The target was a bacterial STAS/SEC14 domain-containing protein with the sequence: MPIQLIEENGGKLLVVHVSGKLVKADYEHFVPEFERLVSQHGKLRLLFDMTDFHGWEASAAWEDFKFGIEHFADIDRLAMVGDRQWQHCMAIFCKPFTKAMVRYFEQADAAEAQKWLNDA

The starting design was a 79-residue minibinder with the sequence: HKKLRKRRKKLRKKLKVAEPELYQAEEEFWDHIDKMEAGEEGEEAEKKMLKLFKKLYKAKKKVFNIVMKIRRIEALLNQ

Modelled complex:
């Protein structure tokens, strides 16, 4: 499955495992689930696991951008876990487009990402 | 509210010009990422990635700023 969602910490932490290439239809599933959790809990913390991720189709990247604008203030912390340089670049340059605290973690440091997302 | 709706209309016109530019920058960047994931490597591939990413970032910033201005106007119109 291109997007696998796991709820943790009573639904306040959303773990998002992406695999392969994301298409527009993937956002049609992801966005309603994200919005349900925001409705229930307020600001969420997200782990975005990119280690099997091959990028966005342009239409999906467009949906992701719109999603980020719509939910500009709905994410408290965003951990981006990756293993390729373009993924690190994305993490650095997404910061101006969200109110979330954004940190990039290499795949080897995924446990640190989890700990950071569970900190007070 | 007449002045706010007129400003929103102007911003929506600017957005219609900026959005296709962002979409094109997205296509160029992700097409290049596809080539890199398929095996295109080295200094030239990385230079091109950074060039395309800078173009994408500028286009994203332009659209983002317009949309945030529109959202502010919409919040005022709902008061």
């Amino acid at each position: 499955m291109p997007i696998q969602l796991i709820e943790e910490n009573g639904g306040k932490l959303l773990v998002v495992h992406v695999s392969g290439k994301l298409v527009k239809a993937d956002y049609e599933h992801f966005v309603p689930e994200f919005e349900r959790l925001v409705s229930q809990h307020g600001k969420l913390r997200l782990l975005f696991d990119m280690t099997d991720f091959h990028g966005w189709e342009a239409s999906a990247a467009w949906e992701d951008f719109k999603f980020g604008i719509e939910h500009f203030a709905d994410i408290d912390r965003l951990a981006m876990v990756g293993d390729r340089q373009w993924q690190h670049c994305m993490a650095i340059f997404c910061k101006p487009f969200t109110k979330a605290m954004v940190r990039y973690f290499e795949q080897a440091d995924a446990a640190e990402a989890q700990k950071w997302l569970n900190d007070a | 509210h007449k002045k706010l709706r007129k400003r929103r209309k102007k911003l929506r016109k600017k957005l219609k010009v900026a959005e296709p530019e962002l979409y094109q920058a997205e296509e160029e960047f992700w097409d290049h990422i596809d080539k890199m994931e398929a095996g295109e490597e080295g200094e030239e591939a990385e230079k091109k990635m950074l060039k395309l990413f800078k173009k994408l970032y500028k286009a994203k910033k332009k659209v983002f700023n317009i949309v945030m201005k529109i959202r502010r106007i919409e919040a005022l119109l709902n008061q």

The site on the target was largely hydrophobic. Helices supplied Trp62, Phe65, Ile69, Trp86, Cys89, Met90 and Phe93, loops added Trp56, Pro96 and Phe97, and Lys21, Glu70 and Arg84 offered charges. The binder lay across this surface with two helices, the first running from target Trp62 to Trp86 and the second returning past Phe93 and Phe97 to Ile69. All structures and binding outcomes were computed, and none was tested by experiment.

The first mutant carried Glu37Gln in helix 1, where the glutamate formed a salt bridge with target Arg84 and both hydrogen-bonded to and rested against Trp86. The predicted interaction with the target suffered, and the starting design remained the current lead. Gln37 left both partners and bonded to the backbone of target His54, apparently a poor exchange for the charge pair.

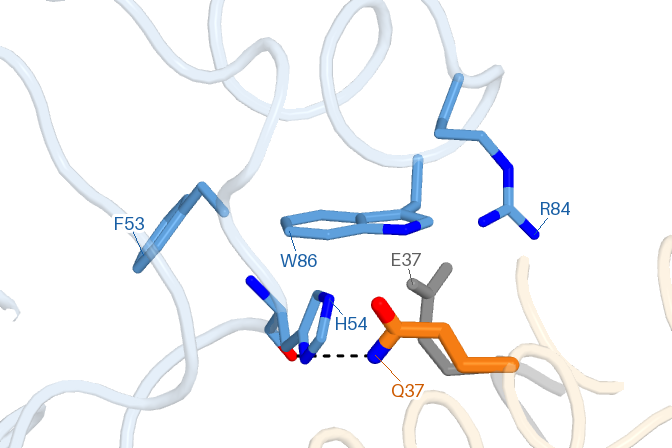
Glu37Gln is shown with the old side chain in gray, the new one in orange, and target Phe53, His54, Arg84 and Trp86 in blue. Here and below, any dashes link polar atoms that lie close in one sampled model; the description keeps to bonds found in a majority of the models.

Lys60Trp replaced a helix 2 lysine that lay against target Phe65 and Phe97. Modelled binding trailed far behind that of the current lead. The mutant could not be placed reliably on the target, possibly because a rigid indole did not fit where a slender, flexible chain had been.

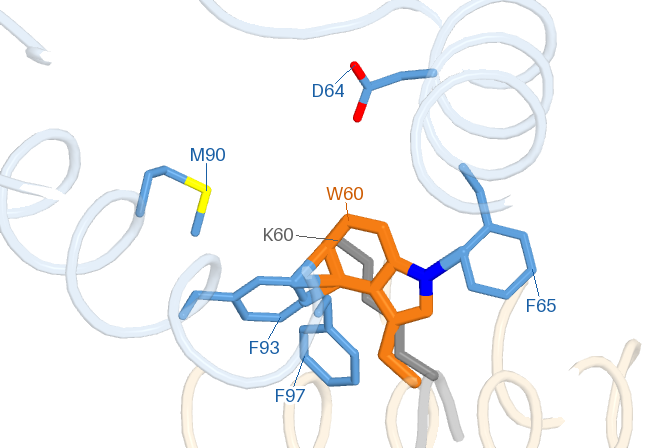
Lys60Trp is shown with target Asp64, Phe65, Met90, Phe93 and Phe97.

Phe53Leu and Lys61Met were made together in helix 2. Binder Phe53 had touched target Met90 and Phe93, and Lys61 had touched target Phe97. This mutant was predicted to perform better than the current lead, and both changes were carried forward. Leu53 met target Cys89 and Phe93, binder Met49 also reached Cys89, and Met61 stayed on Phe97. The smaller leucine may have let the helix settle, and methionine may have suited the aromatic neighbor, but their contributions were not separated.

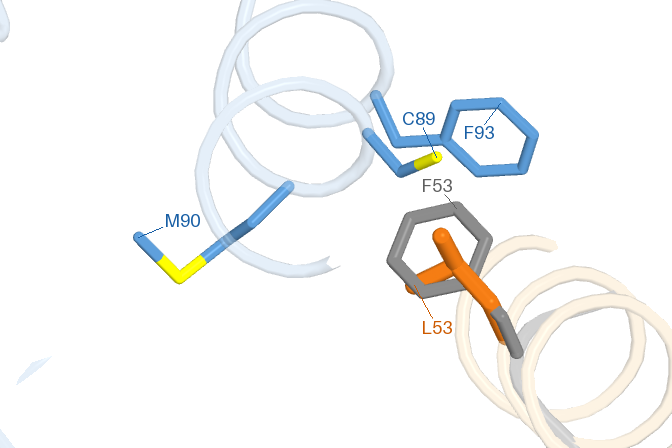
Phe53Leu is shown with target Cys89, Met90 and Phe93.

The next mutant combined Asp34Lys and Lys60Leu. Asp34, in helix 1, formed a salt bridge with target Lys21, while Lys60 contacted target Phe65 and Phe97. In short, much weaker binding was expected. No dependable complex emerged. Repulsion from target Lys21 and a poor fit of branched leucine were both plausible causes.

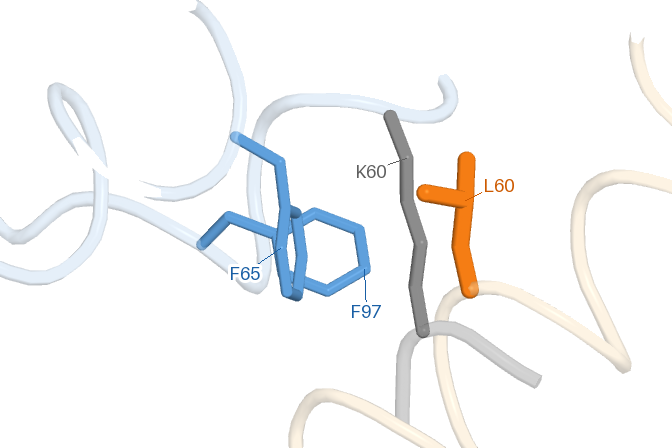
Lys60Leu is shown with target Phe65 and Phe97.

Leu50Arg and Leu53Ala altered adjacent turns of helix 2, where Leu50 grazed target Cys89 and Leu53 sat against Cys89 and Phe93. Predicted binding went down sharply. The binder's position became uncertain, perhaps because the pair removed hydrophobic bulk while bringing a charge close to a nonpolar patch.

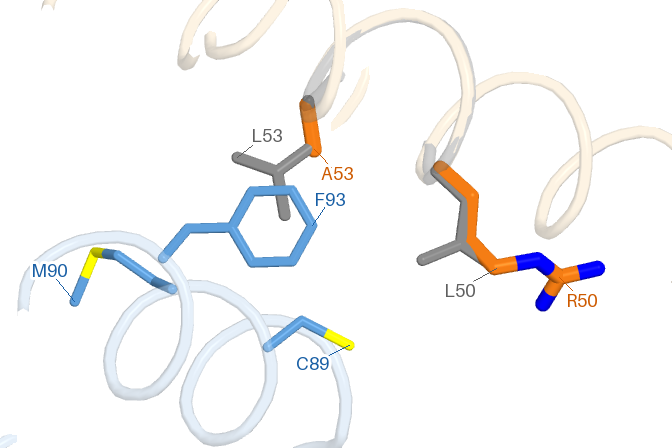
Leu53Ala and Leu50Arg are overlaid on the earlier design's pose, beside target Cys89, Met90 and Phe93.

Glu19Tyr was paired with Tyr57Met. Glu19, in helix 1, touched target Trp62, and Tyr57, in helix 2, spanned target Phe93, Pro96 and Phe97. The modelled interaction suffered relative to the current lead. Tyr19 gained no new partner, while Met57 kept both phenylalanines but lost Pro96. A ring at binder position 57 may have covered this loop better, although a cost from Tyr19 could not be excluded.

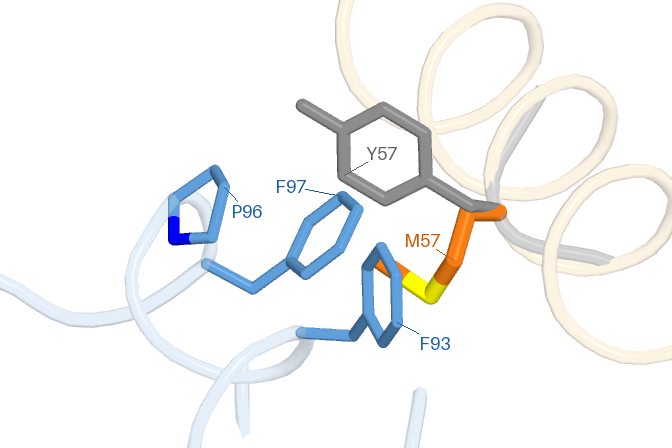
Tyr57Met is shown with target Phe93, Pro96 and Phe97.

Arg71Glu reversed a charge late in helix 2. The arginine leaned on target Ile69 in the current lead and had paired with target Glu70 in the starting design. Computed binding fell far short of the lead's. No well-defined arrangement was found, and repulsion between the new carboxylate and Glu70 was a likely reason.

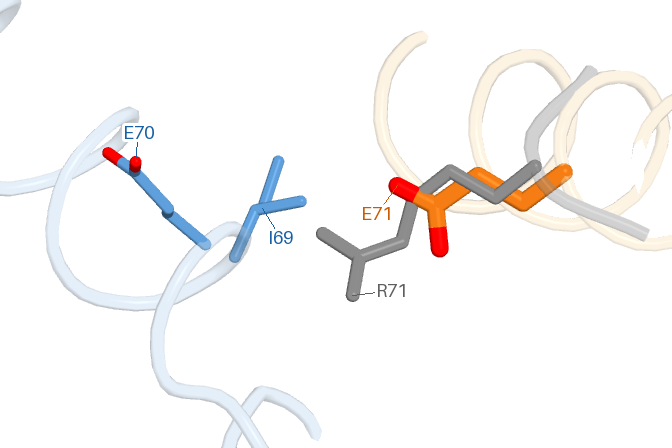
Arg71Glu is shown with target Ile69 and Glu70.

Glu37His and Leu53Val changed the glutamate that engaged target Arg84 and Trp86 and the leucine that covered target Cys89 and Phe93. Against the target, the mutant was predicted to perform far worse than the current lead. Its contacts could not be assigned. Histidine presumably gave up the salt bridge, and valine, shorter and less suited to a helix than leucine, may have added to the loss.

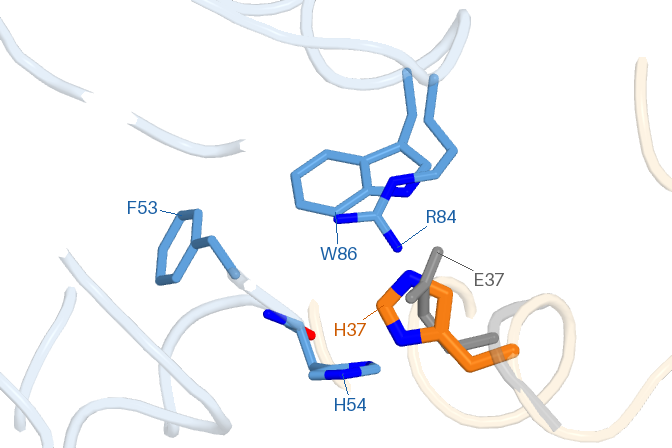
Glu37His is overlaid on the earlier design's pose, beside target Phe53, His54, Arg84 and Trp86.

Glu46Asn and Leu53Thr both fell in helix 2, where Glu46 brushed target Gln85 and Leu53 contacted target Cys89 and Phe93. The prediction, in brief, was weaker binding. Asn46 had no lasting partner and Thr53 only skimmed Phe93. Binder Glu37 also lost its packing against target Trp86, as did Met49 against target Cys89. A small polar residue at position 53 probably loosened this region, though its effect was not isolated.

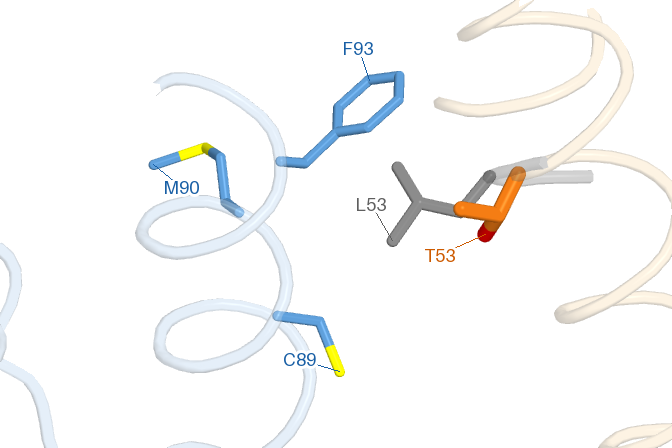
Leu53Thr is shown with target Cys89, Met90 and Phe93.

Leu53Pro and Lys60Thr replaced the leucine on target Cys89 and Phe93 and the lysine on target Phe65 and Phe97. Modelled binding dropped steeply, and the mutant had no credible placement. Proline lacks a backbone amide hydrogen and may have disrupted helix 2, while threonine may have been too short to stand in for lysine.

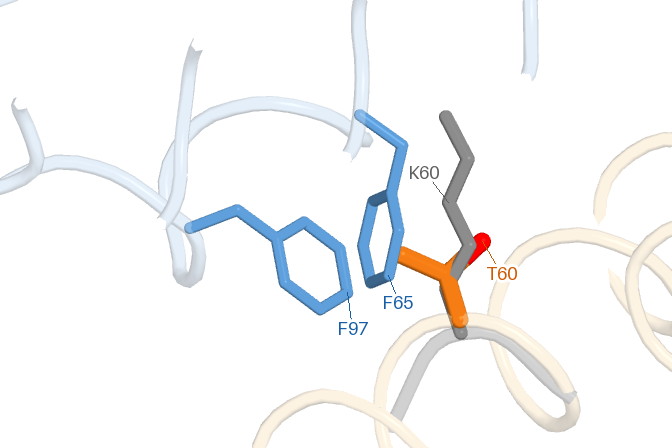
Lys60Thr is overlaid on the earlier design's pose, beside target Phe65 and Phe97.

Tyr57Ile came with Lys60Tyr. Both original residues touched target Phe97, with Tyr57 also on target Phe93 and Pro96 and Lys60 on target Phe65. The predicted interaction suffered severely. The geometry of the complex was unresolved, but the result was consistent with the earlier losses on replacing Lys60 or removing the ring at position 57.

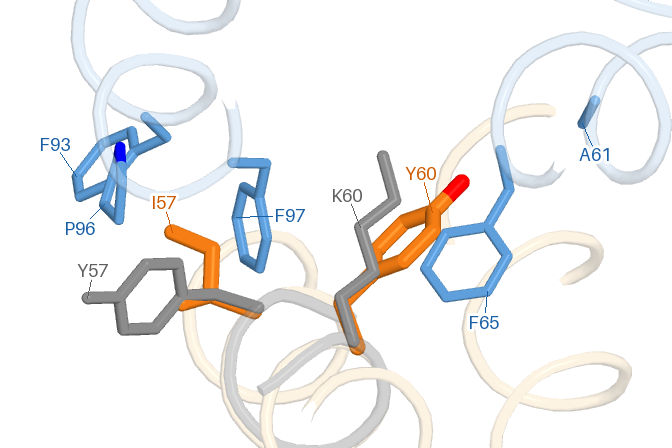
Lys60Tyr and Tyr57Ile are shown with target Ala61, Phe65, Phe93, Pro96 and Phe97.

Tyr57His came with Arg71Lys. Tyr57 lay over target Phe93, Pro96 and Phe97, and Arg71 against target Ile69. Predicted binding surpassed that of the current lead, and both changes were kept. His57 preserved the tyrosine's contacts and added a hydrogen bond to the backbone of target Phe93, while Lys71 formed a salt bridge with target Glu70. Either polar interaction, or both, could have produced the gain.

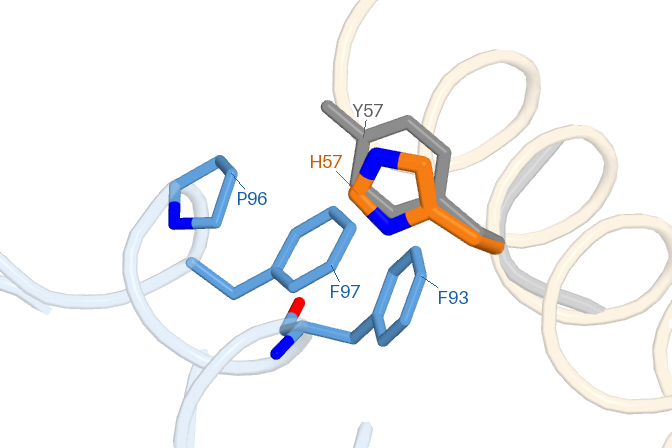
Tyr57His is shown with target Phe93, Pro96 and Phe97.

Glu26Leu changed a helix 1 glutamate that touched target Ala58 and Ala61. The mutant performed better than the current lead in the computation and replaced it. Leu26 rested on target Ala61 and Trp62. The glutamate had made no salt bridge there, so leucine probably spared the cost of partly burying a charge while adding hydrophobic contact with the indole.

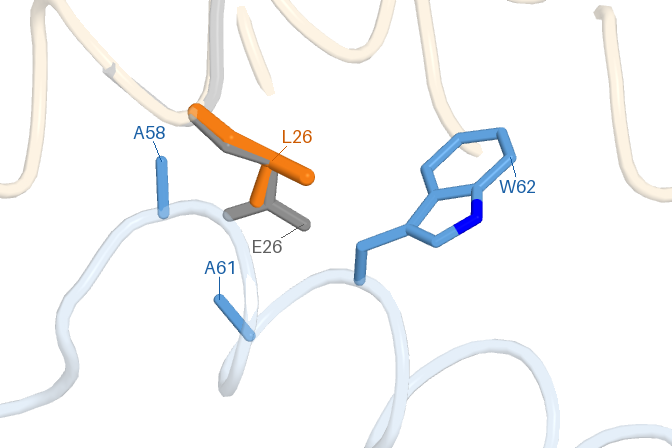
Glu26Leu is shown with target Ala58, Ala61 and Trp62.

Leu77Ile lay near the end of helix 2, where the leucine had no persistent contact with the target. Predicted binding stayed about the same, and the change was not retained. Isoleucine likewise remained clear of the target, which probably explained the lack of effect.

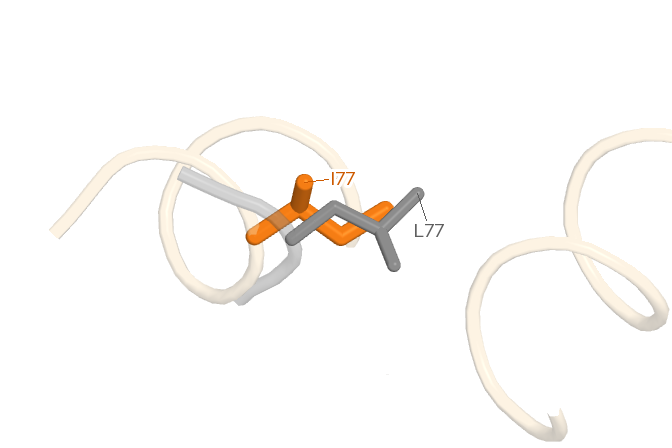
Leu77Ile is shown with no target residue near enough to be drawn.

Leu26Gln and His57Phe replaced the leucine on target Ala61 and Trp62 and the histidine that bonded to the backbone of target Phe93. Put briefly, weaker binding than the current lead's was expected. Gln26 lost Trp62, and Phe57 kept the histidine's packing but not its hydrogen bond. Binder Leu50 and Met61 also parted from target Phe93 and Pro96, respectively. Either change could have been responsible.

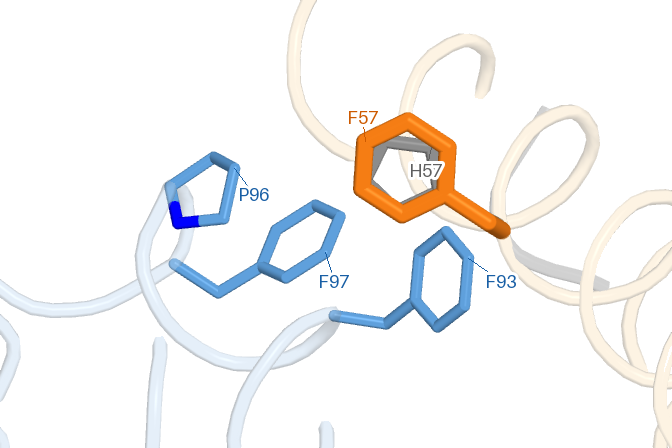
His57Phe is shown with target Phe93, Pro96 and Phe97.

Tyr23His was combined with Met61Trp. Tyr23, in helix 1, covered target Ala58, Ser59 and Trp62 and hydrogen-bonded to the Ser59 backbone, while Met61 touched target Pro96 and Phe97. Computed binding went down greatly. His23 retained only Trp62, and Trp61 only Phe97. Binder Glu37, Lys54 and His57 also lost packing against target His54, Phe93 and Pro96, respectively. Such scattered losses suggested that the smaller ring at 23, the bulkier residue at 61, or both had shifted the binder.

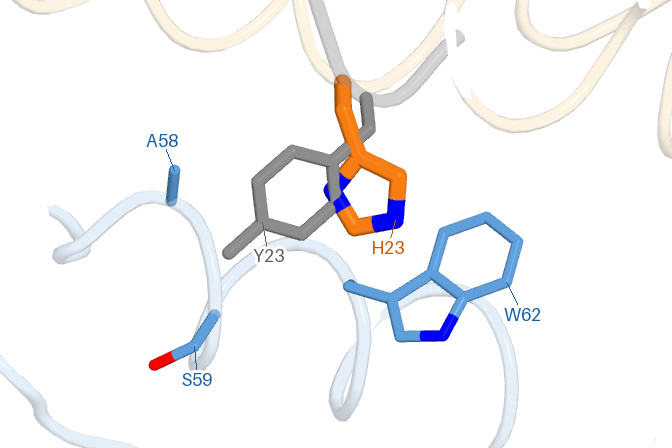
Tyr23His is shown with target Ala58, Ser59 and Trp62.

The best design overall carried Glu26Leu, Phe53Leu, Tyr57His, Lys61Met and Arg71Lys. Its interface was modelled with confidence, and it was predicted to bind far better than the starting design. Its sequence was: HKKLRKRRKKLRKKLKVAEPELYQALEEFWDHIDKMEAGEEGEEAEKKMLKLLKKLHKAKMKVFNIVMKIKRIEALLNQ

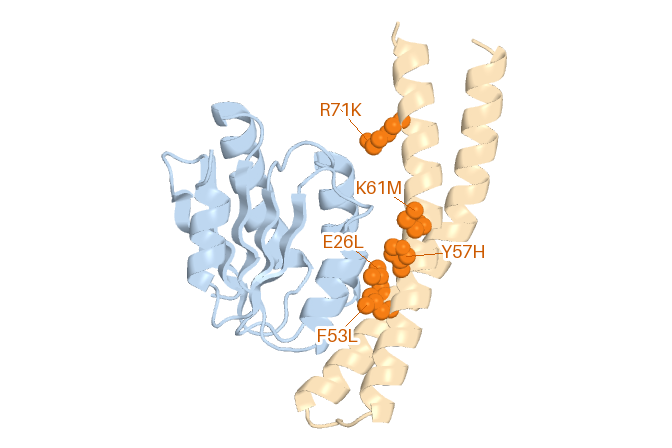
The whole final complex is shown with the target in pale blue, the binder in pale orange, and the side chains that differ from the start as orange spheres.

The predictions favored a binder with a closely fitted nonpolar face and a few matched polar groups. On helix 1, this meant hydrophobic Leu26 against target Ala61 and Trp62, the only gain traced to a single change, alongside aromatic Tyr23. On helix 2, it meant medium-sized hydrophobic residues at 53 and 61, a hydrogen-bonding ring at 57, and the long, flexible Lys60 against target Phe65 and Phe97. The preferences at 23, 53, 57 and 61 rested on paired changes. Binder Trp30 and Phe64 also covered much of the hydrophobic surface but were never varied.

The favored charges complemented the target's, with acids at binder positions 34 and 37 facing target Lys21 and Arg84, and a base at 71 facing target Glu70. The predictions disfavored mutants that neutralized or reversed these charges, put polar residues at 26, placed small residues or proline at 53, or removed the ring at 57. Every mutant that replaced Lys60, even with a hydrophobic residue, was predicted to bind far worse.